# Fitting a nanobody to a greasy patch with a charged rim

The site on this carrier domain-containing protein from Gemmatimonadota posed a mixed chemical problem. Leucines and isoleucines offered a surface to bury, but beside them sat acidic residues and arginines, which give up water reluctantly unless offered a polar partner.

Target sequence: MSGAHVVLSRAALLSELLAWLNQRFAPDGPSIRADTPLFASGLLDSLRILELIAWTERAIGREIPDAAIRMDNFATPARIAELFATEDRHALR

Starting nanobody: EVQLVESGGGLVQPGGSLRLSCAASGRTSGVNYVGWFRQAPGQEREFVALIKLSSGYADYSDSAKGRFTISRDNAKNTVYLQMNSLKPEDTGVYFCAALDTRYGINVYWGQGTQVTVSS

Every structure and binding effect described here was a computational prediction, not a measurement. A script made each mutant from the baseline, the best design so far, and substitutions were kept only when predicted binding improved. Numbering is sequential along each chain and follows no antibody scheme.

## Across the target's helical face

The first mutant combined Y33M in CDR1 with D59Q in CDR2. Y33 had rested against target I53, E57 and I69 and hydrogen-bonded to E57, while D59 had touched target R70 and bonded to the M71 backbone. Affinity was estimated to be close to the baseline's. Both bonds disappeared, with M33 lying against target L50 and I53 and Q59 against R70. New hydrophobic contact may have offset the losses.

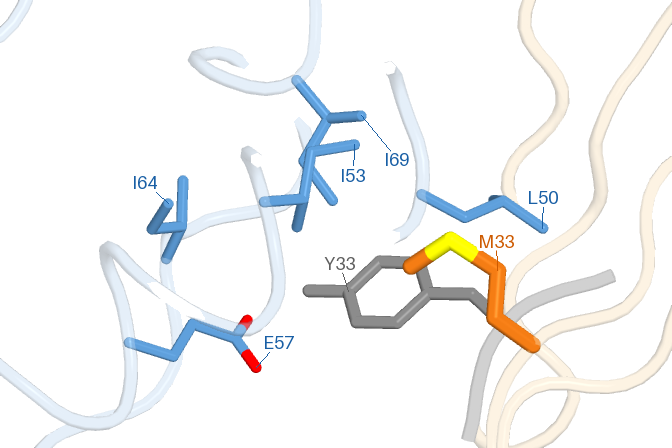
Y33M beside target L50, I53, E57 and I69, with the old side chain gray, the new one orange and target residues blue. These views use one predicted model apiece and draw its polar contacts as dashes; a bond that most other predictions lack is treated as absent in the text.

L99N changed a CDR3 leucine that lay against target L50 and A54. The computed effect on binding was positive, and this mutant became the baseline. N99 kept the A54 contact and hydrogen-bonded to the backbone of target L50, suggesting that a small polar group suited this spot.

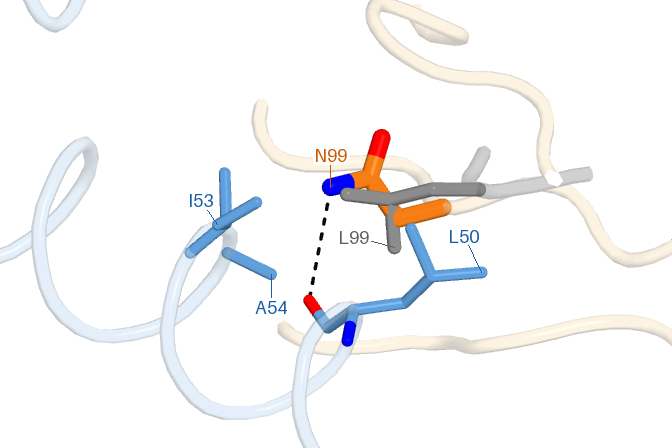
L99N beside target L50, I53 and A54.

Next came S54N in CDR2 with T101M in CDR3. S54 had bonded to target E63, while T101 had touched target A54 and made a backbone hydrogen bond with R58. In the prediction, the pair seemed to hurt binding. N54 kept its bond, but M101 moved to target E57, and binder N99 lost its hold on the helix. The longer methionine may have displaced CDR3, though neither substitution was tested alone.

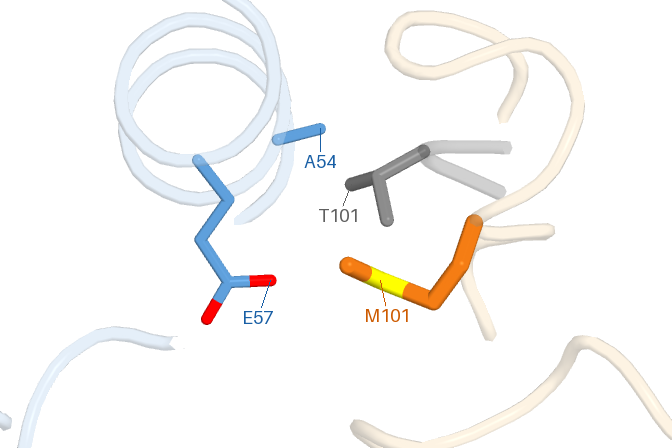
T101M beside target A54 and E57.

Y33W enlarged the ring that met target I53, E57 and I69. Modelled binding strength was lower than the baseline's. Tryptophan retained the isoleucine contacts but lost E57, and was perhaps too rigid to compensate as methionine might have.

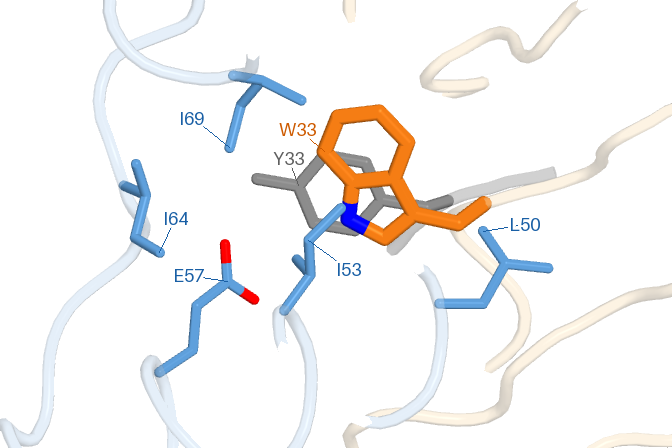
Y33W beside target I53, E57 and I69.

## Around target I53 and I69

Y57W replaced a CDR2 tyrosine lying against target D66 and I69. It weakened predicted affinity. The mutant could not be placed reliably on the target, so crowding by the larger ring was only a guess.

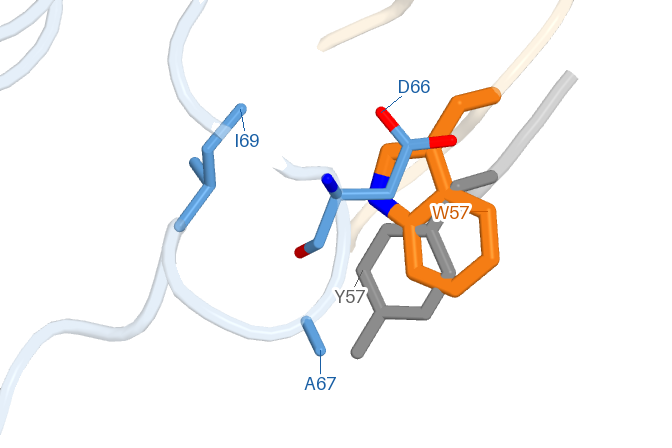
Y57W beside target D66, A67 and I69.

V31L and N99T changed a CDR1 valine with no consistent target contact and the asparagine bonded to target L50's backbone. In silico, affinity was on par with the baseline. L31 stayed out of contact, T99 leaned on target L50, and binder F47 gained packing against target S46 and I49. That packing may have made up for the missing bond.

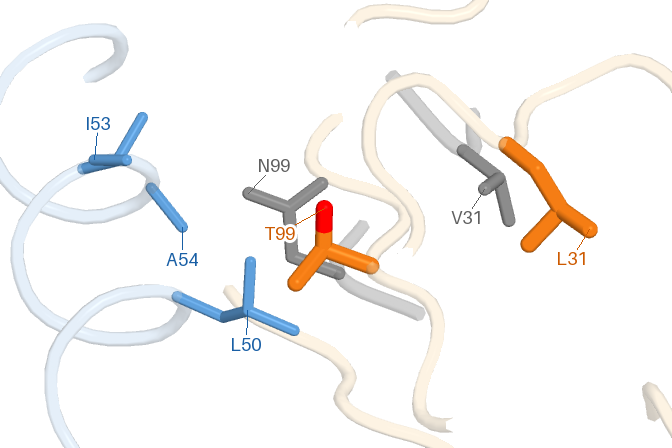
N99T and V31L, with target L50, I53 and A54.

L50G in the binder's CDR2 came with A97S in CDR3. The leucine had grazed target I53 and I69, and the alanine had grazed target L50. Affinity was estimated to be far below the baseline's, and no reliable binding arrangement emerged. Either residue may have supported the nanobody's own binding surface more than its light contacts suggested.

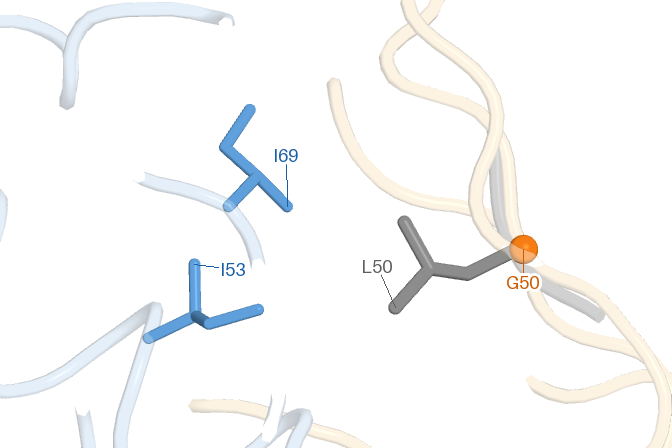
L50G laid onto the earlier design's pose, beside target I53 and I69.

Y33R and N99Q replaced the tyrosine bonded to target E57 and the asparagine bonded to target L50. The computed effect was strongly negative. With no trustworthy model of the complex, the cause stayed open, although a charge beside target isoleucines and an overlong amide were both plausible.

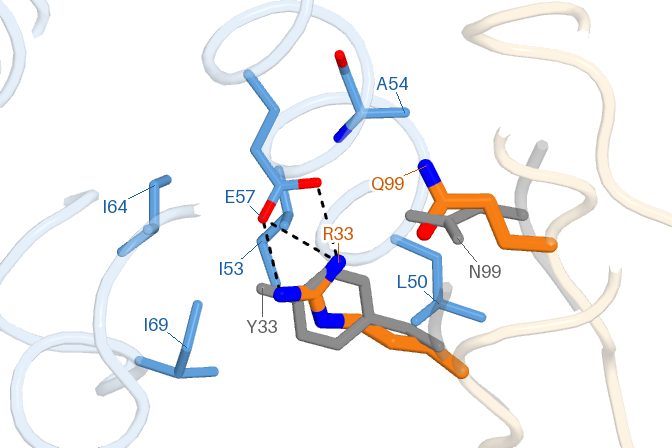
Y33R and N99Q beside target L50, I53, A54 and E57.

## The rim at target E57 and R58

N32D altered a CDR1 residue without a steady partner, and G104R a CDR3 glycine that brushed target R58. Together they seemed to hurt predicted binding, and the mutant's placement was uncertain. Repulsion was possible at either site, with aspartate near target E57 and arginine near R58.

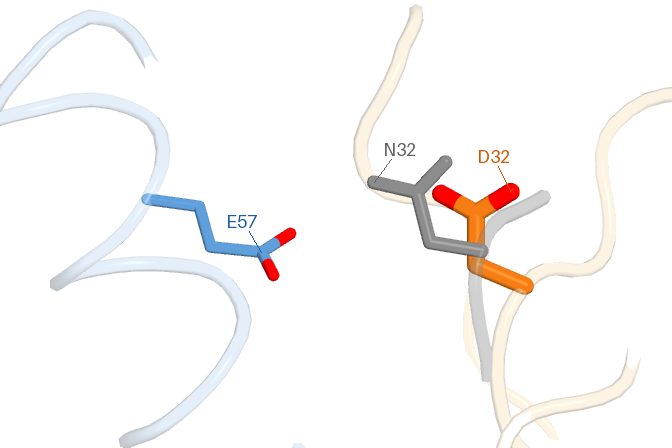
N32D beside target E57.

Y33N and G104S removed the ring covering target I53, E57 and I69 and added a side chain near target R58. Predicted binding strength was lower than the baseline's. No dependable structure resulted, but lost hydrophobic cover or reduced loop flexibility could have contributed.

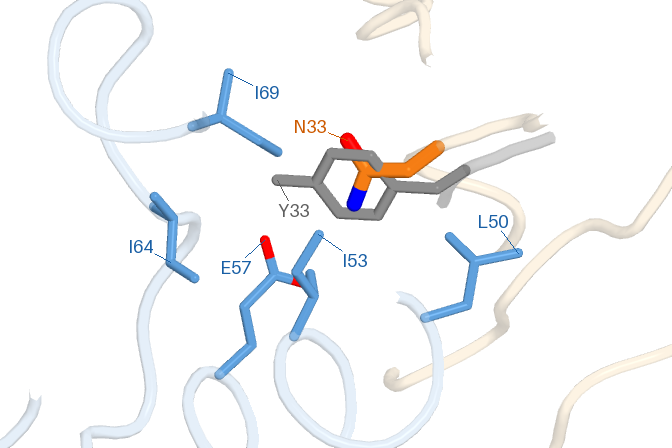
Y33N beside target I53, E57 and I69.

## Along the target's E63 to M71 stretch

D59K reversed the charge of a binder residue that by then only skimmed target I69, R70 and M71. It left predicted affinity about as it was. K59 remained loosely near I69 and R70, perhaps too loosely for charge to matter. Binder N99 lost its backbone bond without an evident net cost.

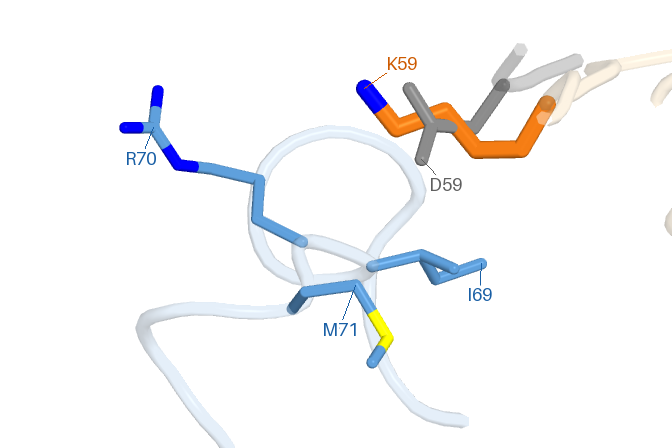
D59K beside target I69, R70 and M71.

N32R and D59E changed the unpartnered CDR1 asparagine and lengthened that same lightly engaged aspartate. In silico, affinity improved, making this the baseline. R32 formed a salt bridge with target E57 and touched E63, while E59 settled against I69 and R70, although N99's bond was again absent. Complementary charge and longer reach probably helped, but their shares could not be separated.

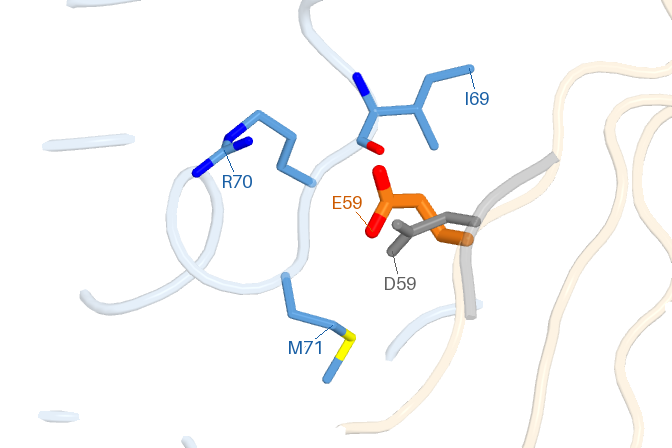
D59E beside target I69, R70 and M71.

Y57T shrank the binder side chain resting on target D66 and I69. Affinity was estimated to be higher than the baseline's, and the substitution was kept. T57 preserved those contacts and added a hydrogen bond to D66. Binder E59 and N99 also bonded to the backbones of target M71 and L50, respectively. A short hydroxyl-bearing side chain apparently fitted better than either aromatic ring.

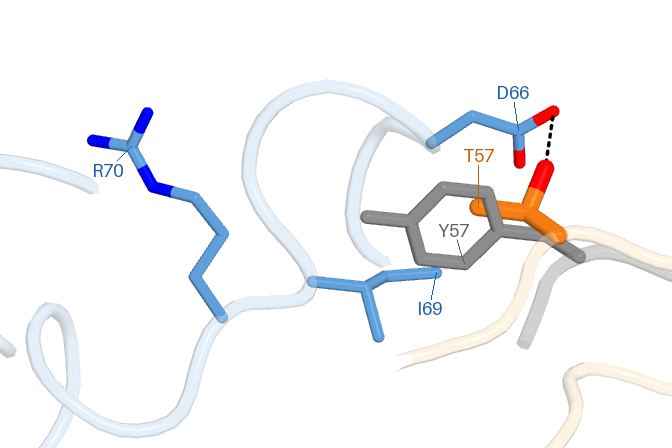
Y57T beside target D66, I69 and R70.

## Facing target L50 and D66

A58S in CDR2 accompanied A97V in CDR3. A58 had no lasting target contact, and A97 only just reached target L50. The computed effect on binding was negative. S58 found no partner, while V97 pressed against L50. Binder F37 lost target I49, and S54 and N99 lost their hydrogen bonds, hinting that the interface had shifted.

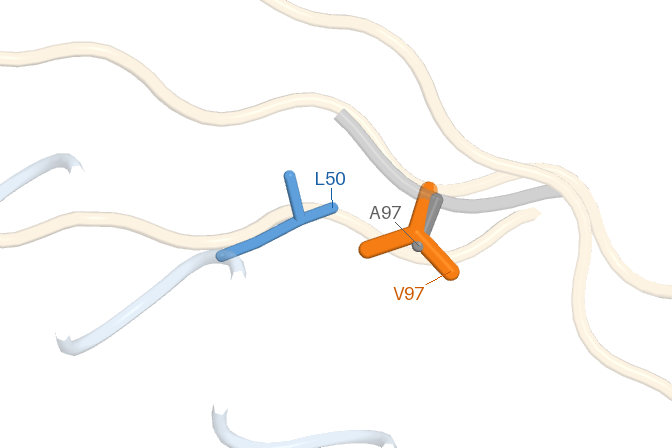
A97V, from the mutant also carrying A58S, beside target L50.

S55T, at a CDR2 serine bonded to target D66, was then paired with the same A97V near target L50. This combination seemed to hurt modelled binding. T55 kept the bond and added packing on D66, while V97 met L50 and binder N99 lost its bond there. The shared valine was a plausible cause.

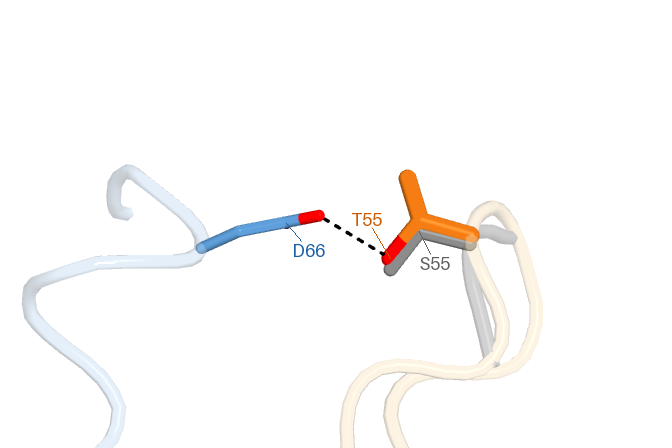
S55T beside target D66.

A97V alone isolated the change at the alanine grazing target L50. Predicted binding strength was lower than the baseline's. Valine gained contact with L50, but binder F37 lost its own, and the S54 and N99 bonds vanished. The extra bulk probably pushed its neighbours out of position.

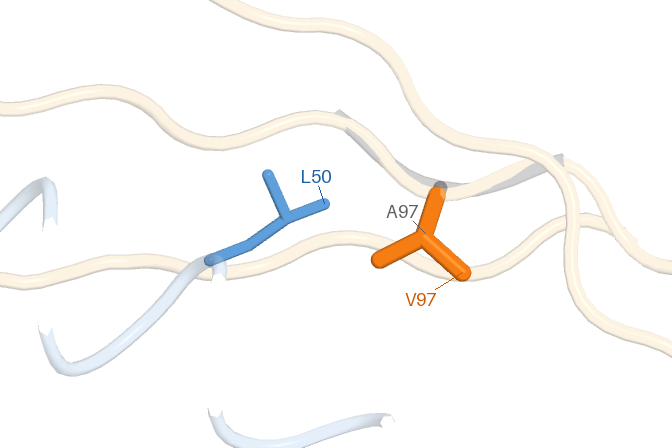
A97V alone beside target L50.

S55G removed the binder hydroxyl that bonded to target D66. It greatly weakened predicted affinity. Glycine hardly reached D66, so the lost bond was the likeliest reason, perhaps compounded by a floppier CDR2.

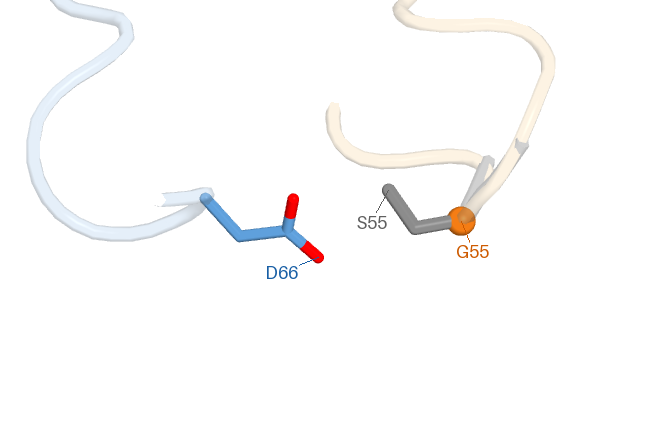
S55G beside target D66.

## The margins of CDR3

G104E put an acid in place of the glycine brushing target R58. In silico, affinity declined. E104 formed no salt bridge with R58, binder S54 lost its bond to target E63, and binder E44 came near the like-charged target D45. As with the other replacements here, the loop may have missed glycine's flexibility.

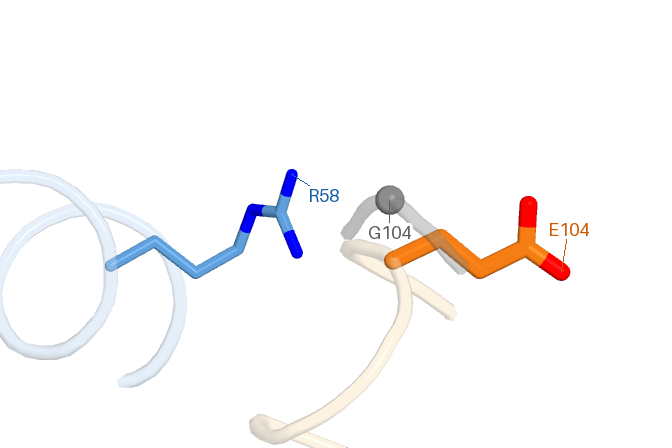
G104E beside target R58.

A98W enlarged a binder alanine in faint contact with target L50. Affinity was estimated to be lower than the baseline's. W98 found no stable target contact. Binder R32 gained a salt bridge to target E63, but the S54 and N99 bonds disappeared and binder E44 approached target D45, suggesting an indirect disturbance.

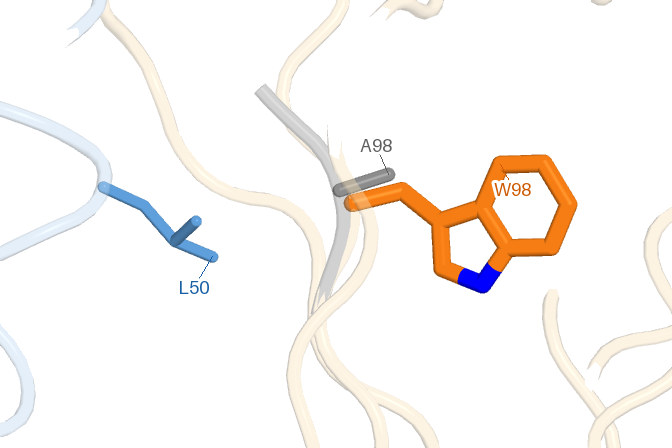
A98W beside target L50.

## What the target wants from a binder

The best design was the baseline established by Y57T, carrying N32R, Y57T, D59E and L99N. It was predicted to bind far better than the starting nanobody, with moderate confidence in its modelled interface.

Final sequence: EVQLVESGGGLVQPGGSLRLSCAASGRTSGVRYVGWFRQAPGQEREFVALIKLSSGTAEYSDSAKGRFTISRDNAKNTVYLQMNSLKPEDTGVYFCAANDTRYGINVYWGQGTQVTVSS

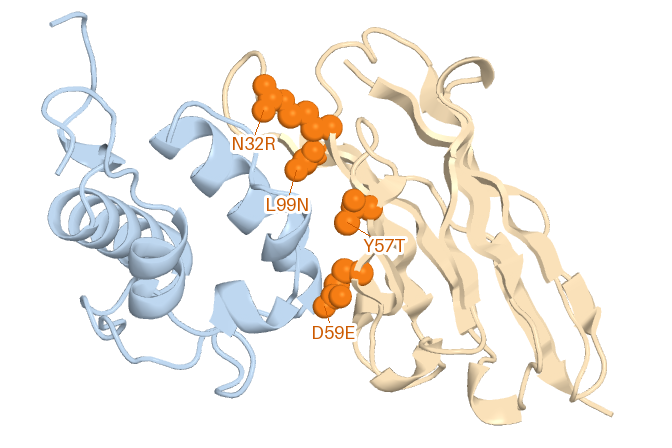
The whole final complex, with the target pale blue, the binder pale orange and side chains that differ from the start as orange spheres.

The predictions favored hydrophobic cover over the target's helical face. Binder F37 and W109 met target L47, F47 met M71, and I105 and V107 lay along the stretch from L50 to R58, though none of these binder residues was varied. At binder position 33, tyrosine combined isoleucine packing with a bond to target E57. Position 99 favored a compact polar residue, asparagine or possibly threonine.

At the acidic rim, the predictions favored short hydrogen-bond donors, most clearly binder S55 and T57 facing target D66. Binder K52, never varied, bridged target E63 and D66. Binder R32 and E59 helped as a pair, reaching target E57 and the R70 to M71 region, respectively.

The predictions argued against tryptophan at binder positions 33, 57 and 98, valine at 97, and glycine at 55. They also supported keeping G104 and, on the evidence of paired substitutions only, binder L50 and T101. Added bulk often cost existing contacts, so a new contact was best judged alongside whatever its neighbours lost.